The starting design was a 94-residue helical minibinder set against a lasso peptide biosynthesis PqqD family chaperone from Micromonosporaceae.

Target sequence: MTLRLHDDIVLNETEYGAVLLNQRRGTYWQLNPTGTAIIKAMLENDDVEATAKVLAERFDVDFERACQDVRSLVAEMQAAGAFR

Starting binder sequence: SAGRNFQELEELADEIEEVEATDPEGVWRVVQRLGELGPLSRREARYLLEFLKAFEELVRAEEEDPELARRFNEKKEALARELRKVAREKRAQQ

The predicted pose of the binder on its target:
Amino acid sequence: MTLRLHDDIVLNETEYGAVLLNQRRGTYWQLNPTGTAIIKAMLENDDVEATAKVLAERFDVDFERACQDVRSLVAEMQAAGAFR
Amino acid sequence: SAGRNFQELEELADEIEEVEATDPEGVWRVVQRLGELGPLSRREARYLLEFLKAFEELVRAEEEDPELARRFNEKKEALARELRKVAREKRAQQ
Repeated sequence: MTLRLHDDIVLNETEYGAVLLNQRRGTYWQLNPTGTAIIKAMLENDDVEATAKVLAERFDVDFERACQDVRSLVAEMQAAGAFR
Repeated sequence: SAGRNFQELEELADEIEEVEATDPEGVWRVVQRLGELGPLSRREARYLLEFLKAFEELVRAEEEDPELARRFNEKKEALARELRKVAREKRAQQ
């Protein structure tokens, strides 16, 4: 099963993070580099552990904390209607 | 009270016109402030996306590219102009 952005949502990535804009509602999230990495990886593989491993190495954080951060961000964005 | 204030929109438009692509933190800051004043109209959202795309293309360029720099400034000015238009409409409603 693959995680997908809602059809109204556009992801625009920059060097400093990403913007997820709901084009219909005119609202958006800004994600810092960590959050951007989480969302991109989860959209590609929907794999919390694989994503957490990349985060733990890239951002020098504990693996279990990285898992928690991945789950928390996805849950927050799901509750806000970011996914299909 | 949490709605869009015409004075804040005018101030943000001024800030947007002053940002440089060589100051990515400044670009990110004005994008953050715009979101805090949201929600955006469809026109504002389109201008924001075009501005962000122009910024990303310019930053990712490996060499200086005068056309990308010109496009960044064009989209920056277009976004600022739209914000000022919205501010004028808000002011007229008072």

All structures and binding effects described here were predicted by computation, and none was measured.

The binder met the target's strands and loops with helix 2, helix 3 and the loop between them. On helix 2, P24, E25 and W28 gathered around target Y16, while W28, V31, Q32 and G35 made backbone hydrogen bonds to target Q30 or Y28. In the loop, L40 paired its backbone with that of target G26. On helix 3, A45, L48, L49, L52 and E56 covered a surface formed by target N12, T14, V19, L21, Q23 and Y28.

Each mutant was made from the parent sequence, meaning the best design up to that point, and was compared with it. Mutations always refer to the binder.

## Mutant 1: L52F

Variant L52F was predicted to behave as a severely compromised binder. The leucine on helix 3 had rested against target N12 and V19, and with phenylalanine there the binder could not be placed reliably. A rigid aromatic ring may fit poorly in a space that accommodates leucine. The mutation was dropped.

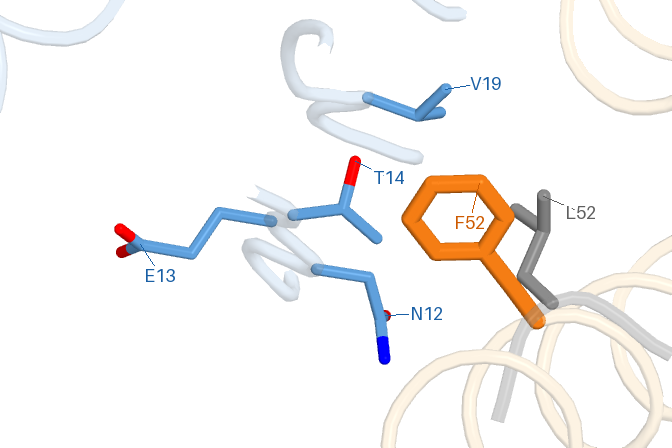
L52F beside target N12, E13, T14 and V19, with the old side chain in gray, the new one in orange and target residues in blue. These views use one predicted model apiece and draw its polar contacts as dashes; the description keeps to bonds found in a majority of the models.

## Mutant 2: L40Q and L52W

The L40Q/L52W variant looked like a worse binder than the parent sequence in the prediction. L40 had lain against target G26 and Y28, and L52 against target N12 and V19, but the mutant gave no dependable arrangement to compare. The result was consistent with position 52 disfavoring aromatic rings, although a polar glutamine at 40 could also have been responsible. Both leucines stayed.

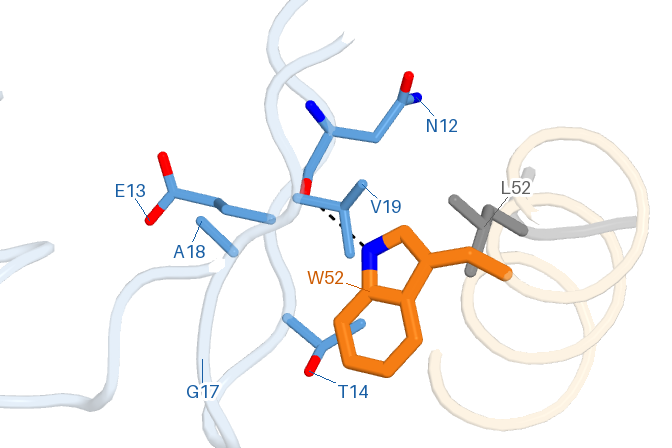
L52W with target N12, T14, V19 and neighboring residues.

## Mutant 3: P24V

For P24V, the computed verdict was strongly detrimental. The proline on helix 2 had touched target Y16, and the valine mutant had no well-defined position on the target. Proline rings often sit well against aromatic side chains and also restrain the backbone, so either property may have been missed. P24 was retained.

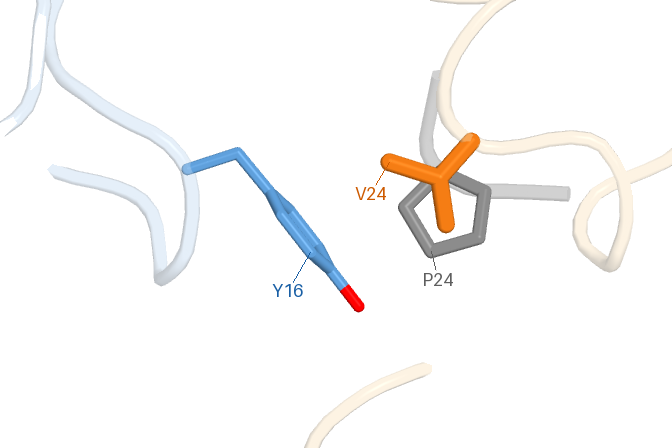
P24V next to target Y16.

## Mutant 4: W28F

According to the structural model, W28F increased binding to the target. Tryptophan had contacted target Y16, G17, A18, V19 and Q30. Phenylalanine still lay against Y16, G17 and V19 and kept the backbone hydrogen bond to Q30. Elsewhere, binder E56 gained a hydrogen bond to target N12, and binder L49 lost contact with target L21. The smaller ring may have let the helices settle more favorably despite covering less surface. W28F entered the parent sequence.

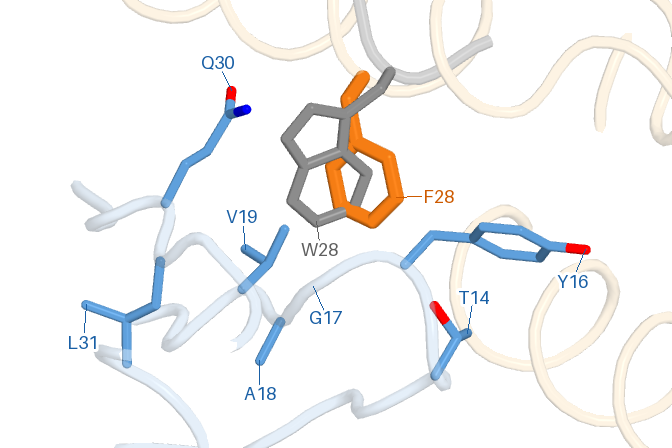
W28F among target Y16, G17, A18, V19 and Q30.

## Mutant 5: V31L

Where V31L was made, the binder's predicted affinity climbed. Leucine kept the backbone hydrogen bond to target Y28 but lacked valine's packing against target Y28 and Q30, and binder Q32 lost its backbone hydrogen bond to Q30. Meanwhile, binder L48 reached target L21. These contacts did not readily explain the gain, though the longer side chain might have adjusted how helices 2 and 3 sat together. V31L was carried forward.

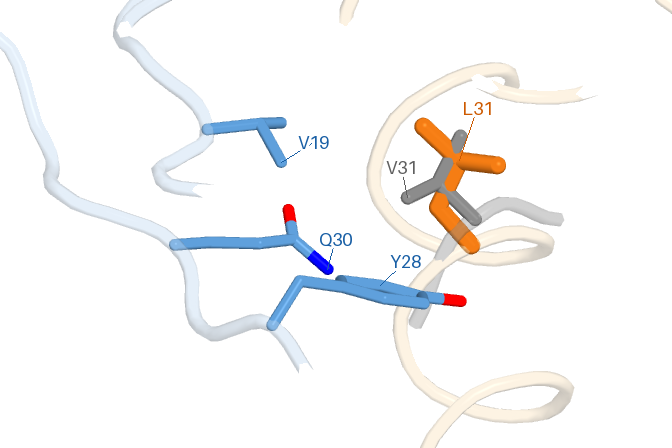
V31L near target V19, Y28 and Q30.

## Mutant 6: V59Y

Variant V59Y behaved as a much poorer binder in the model. In the parent sequence, V59 on helix 3 touched target T14 and Y16, whereas tyrosine touched T14 and E15. Binder E25 gained contact with target Y16, and binder E56 met target N12 and hydrogen-bonded to the backbone of target E13. The added contacts gave no explanation for the loss, but the large ring may have been awkward beside this target loop. Valine stayed.

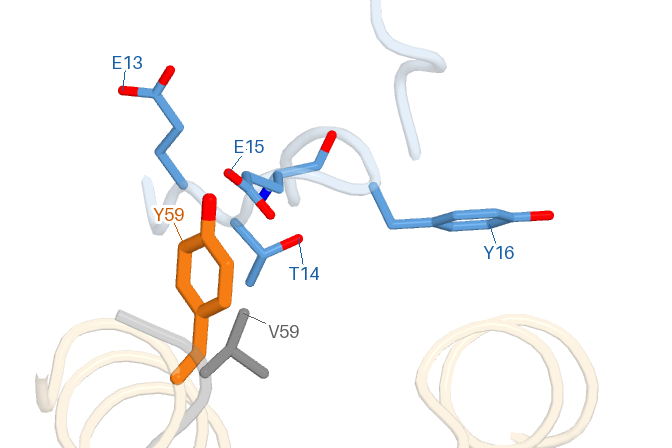
V59Y alongside target E13, T14, E15 and Y16.

## Mutant 7: F55L and R60K

The F55L/R60K variant looked like a better predicted binder than the parent sequence. Leucine at 55 maintained phenylalanine's contact with target T14. Arginine at 60 had only grazed target E13, while lysine lay against it and formed a salt bridge. Binder P24 gained contact with target E15, and binder E56 gained packing against target N12 and a hydrogen bond to the E13 backbone. Binder F28 drew away from target G17 and V19, as did binder V59 from target Y16.

The new charge pair was a plausible source of the improvement, but neither mutation was tested alone. Both joined the parent sequence.

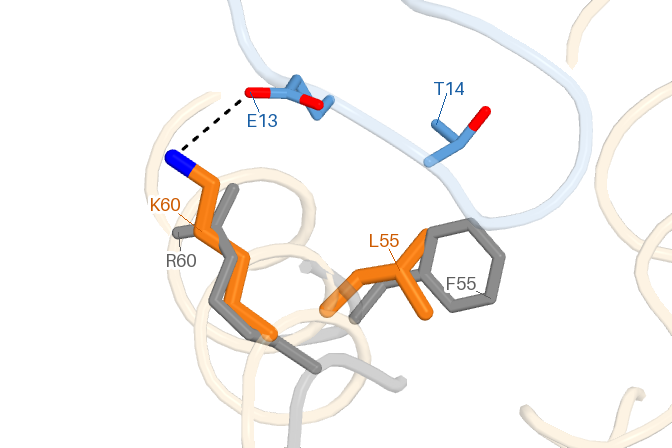
F55L and R60K with target E13 and T14.

## Mutant 8: V59S

The computed effect of V59S was inconsequential. Valine now contacted target T14 and E15, and serine kept only E15, while binder Q32 gained a hydrogen bond to target Q30. Taken with V59Y, this suggested that position 59 tolerated a small polar residue more easily than a bulky ring. The parent sequence was unchanged.

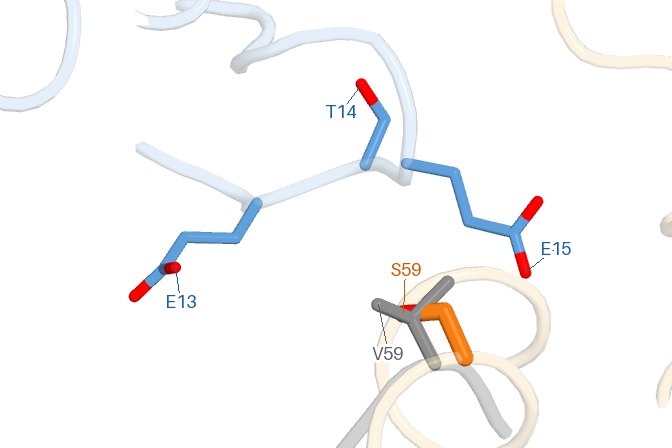
V59S beside target E13, T14 and E15.

## Mutant 9: L12V

In the structural model, L12V left binding essentially unaffected. This position lay on helix 1, where neither leucine nor valine made lasting contact with the target. A conservative exchange away from the interface presumably had little to disturb. It was not adopted.

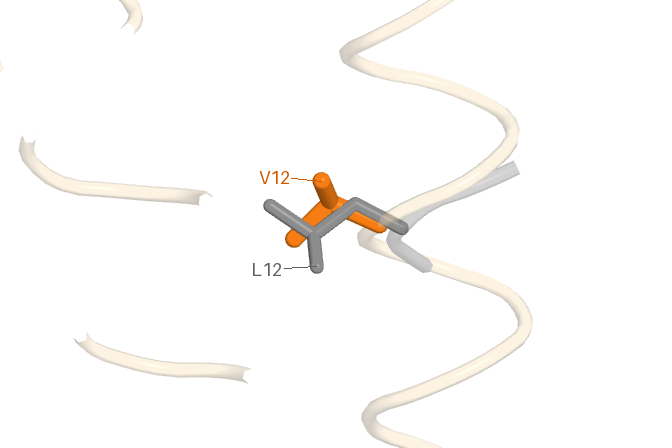
L12V, with no target residue near enough to be shown.

## Mutant 10: L49H

With L49H, predicted affinity was roughly preserved. Like leucine, histidine on helix 3 lay against target V10, L21 and Q23, and it added a hydrogen bond to Q23. That bond may have offset the cost of putting a more polar ring beside the hydrophobic V10 and L21. With no clear gain, L49 remained.

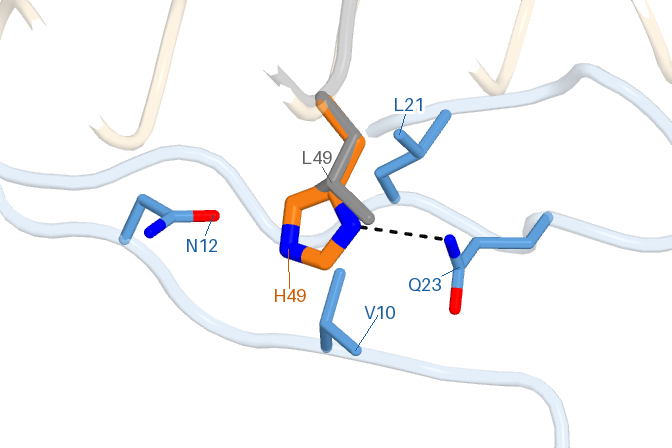
L49H facing target V10, N12, L21 and Q23.

## Mutant 11: L34I and L49A

Variant L34I/L49A was modelled as a compromised binder. Isoleucine at 34 made fuller contact with target Y28 than leucine had, but alanine at 49 lost target V10 and L21 and reached only Q23. Binder L52 picked up target L21, and binder V59 lost target T14. Reduced cover of the hydrophobic patch was a reasonable explanation, since histidine had covered it and been tolerated, but L34I could not be excluded. Neither mutation was kept.

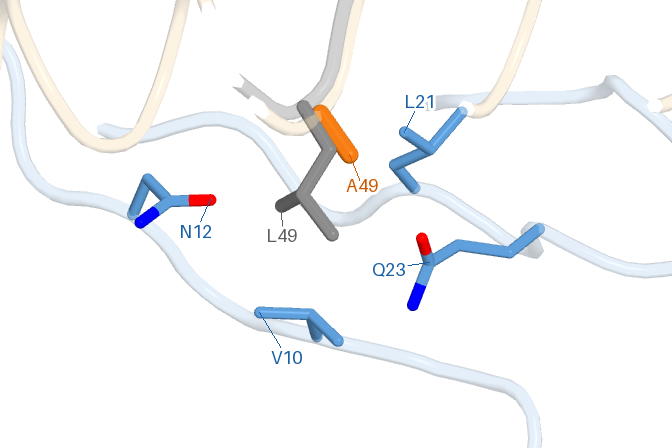
L49A with target V10, N12, L21 and Q23.

## Mutant 12: P39L

The P39L variant looked far worse than the parent sequence in predicted binding. Proline had leaned on target T27, and with leucine no trustworthy complex emerged. P39 directly preceded binder L40, so its rigidity may have shaped the loop for the backbone hydrogen bond to target G26. The proline stayed.

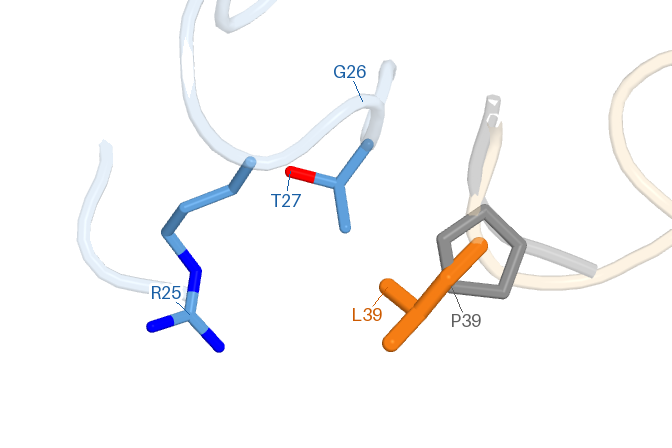
P39L near target R25, G26 and T27.

## Mutant 13: F28L and L31Y

For F28L with L31Y, the prediction was highly unfavorable. In the parent sequence, F28 touched target Y16 and Q30, L31 touched Q30, and their backbones bonded to target Q30 and Y28, respectively. The mutant sat differently on the target. L28 met target V10 and Q23, while Y31 contacted target V10, N12 and L21 and formed hydrogen bonds with N12 and the V19 backbone.

Helix 2 had thus moved onto a surface previously held by helix 3. Losing the ring at 28, adding one at 31, or both may have undermined the original arrangement. The pair was discarded.

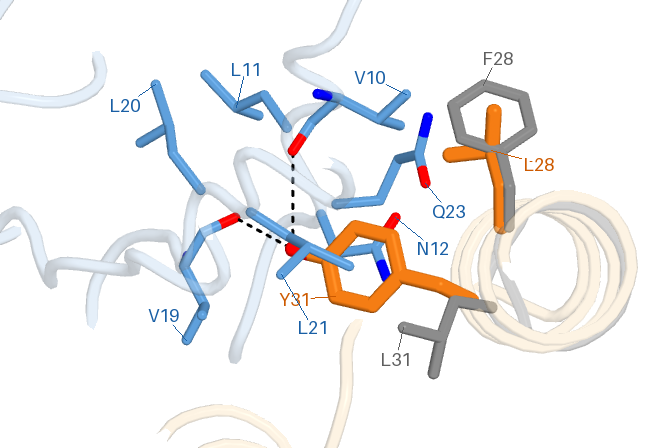
F28L and L31Y, with the old binder laid onto the new pose, near target V10, N12, V19, L21 and Q23.

## Mutant 14: G35V

According to the model, G35V greatly decreased binding. Valine retained glycine's backbone hydrogen bond to target Y28 and added side-chain contact with it, but the binder shifted and its V59 lost target T14. The absence of a side chain probably allowed helix 2 to lie close to the tyrosine, an approach that a branched residue would hinder. G35 was retained.

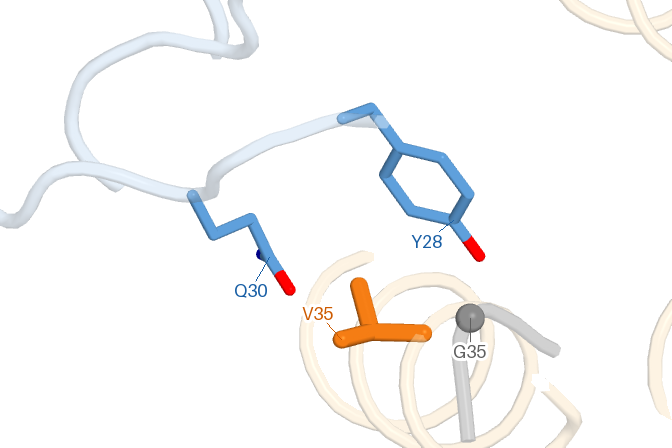
G35V beside target Y28 and Q30.

## Mutant 15: R42D

Where R42D was made, predicted affinity fell sharply. R42 on helix 3 had lain against target R24 despite their shared positive charge. Aspartate offered an opposite charge, yet the mutant could not be positioned with any certainty. Arginines can stack against one another, and the short aspartate may have lost that contact or disturbed the binder's own structure. The arginine stayed.

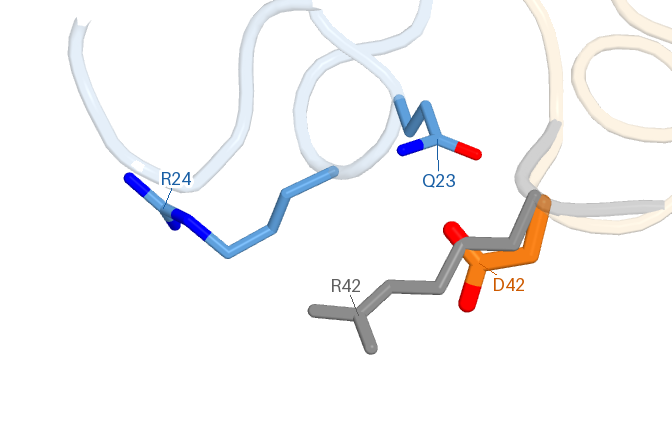
R42D, with the mutant laid onto the earlier design's pose, near target Q23 and R24.

## Mutant 16: L31V and L49R

Variant L31V/L49R was predicted to be a much weaker binder. L31 had contacted target Q30 and bonded through its backbone to target Y28, and L49 had covered target V10, L21 and Q23. No reliable binding geometry was found for the mutant. L31V reversed an earlier gain, and L49R put a charge at a largely hydrophobic site, so both may have contributed. Neither was adopted.

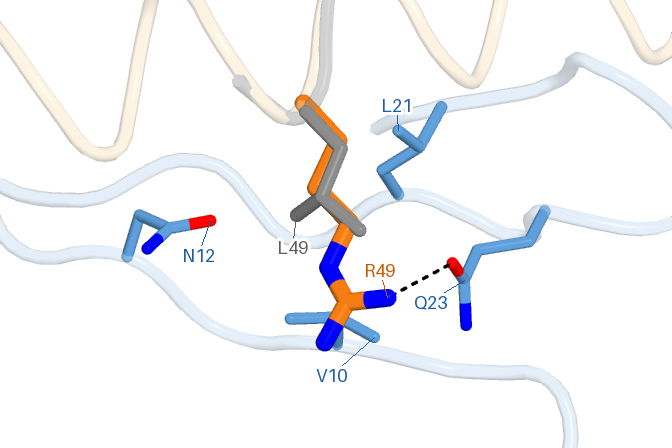
L49R near target V10, N12, L21 and Q23.

## The final design

The best design was mutant 7, carrying W28F, V31L, F55L and R60K. It was predicted to bind far better than the starting design, and its interface was modelled with confidence.

Final binder sequence: SAGRNFQELEELADEIEEVEATDPEGVFRVLQRLGELGPLSRREARYLLEFLKALEELVKAEEEDPELARRFNEKKEALARELRKVAREKRAQQ

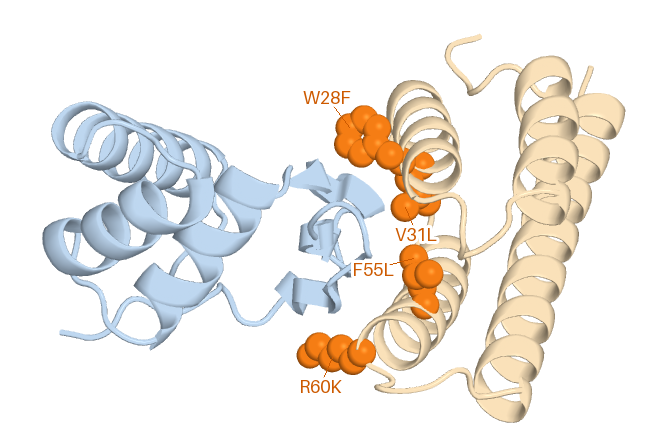
The final complex, with the target in pale blue, the binder in pale orange and the side chains changed by W28F, V31L, F55L and R60K as orange spheres.

## What this target wants from a binder

Along helix 2, the predictions favored proline at 24 against target Y16, phenylalanine over tryptophan at 28, leucine over valine at 31, and glycine at 35 beside target Y28. This stretch made backbone hydrogen bonds to target Y28 and Q30. In the loop, they favored proline at 39 against target T27, next to the backbone pairing of binder L40 with target G26.

Along helix 3, they favored arginine over aspartate at 42, leucine at 52 against target N12 and V19, and a side chain at 49 large enough to cover target V10 and L21, with leucine and histidine about equal. Leucine at 55 and lysine at 60 were favored as a pair, with K60 forming a salt bridge to target E13 and binder E56 hydrogen-bonding to target N12 and the E13 backbone. Position 59 accepted valine or serine.

The predictions argued against aromatic bulk at 52 or 59, a branched side chain at 35, and exchanging either interface proline for an aliphatic residue. Alanine or arginine at 49, glutamine at 40, leucine at 28 and tyrosine at 31 were disfavored only on the evidence of double mutants. Extra contacts or apparently complementary charges were not enough by themselves to improve predicted binding.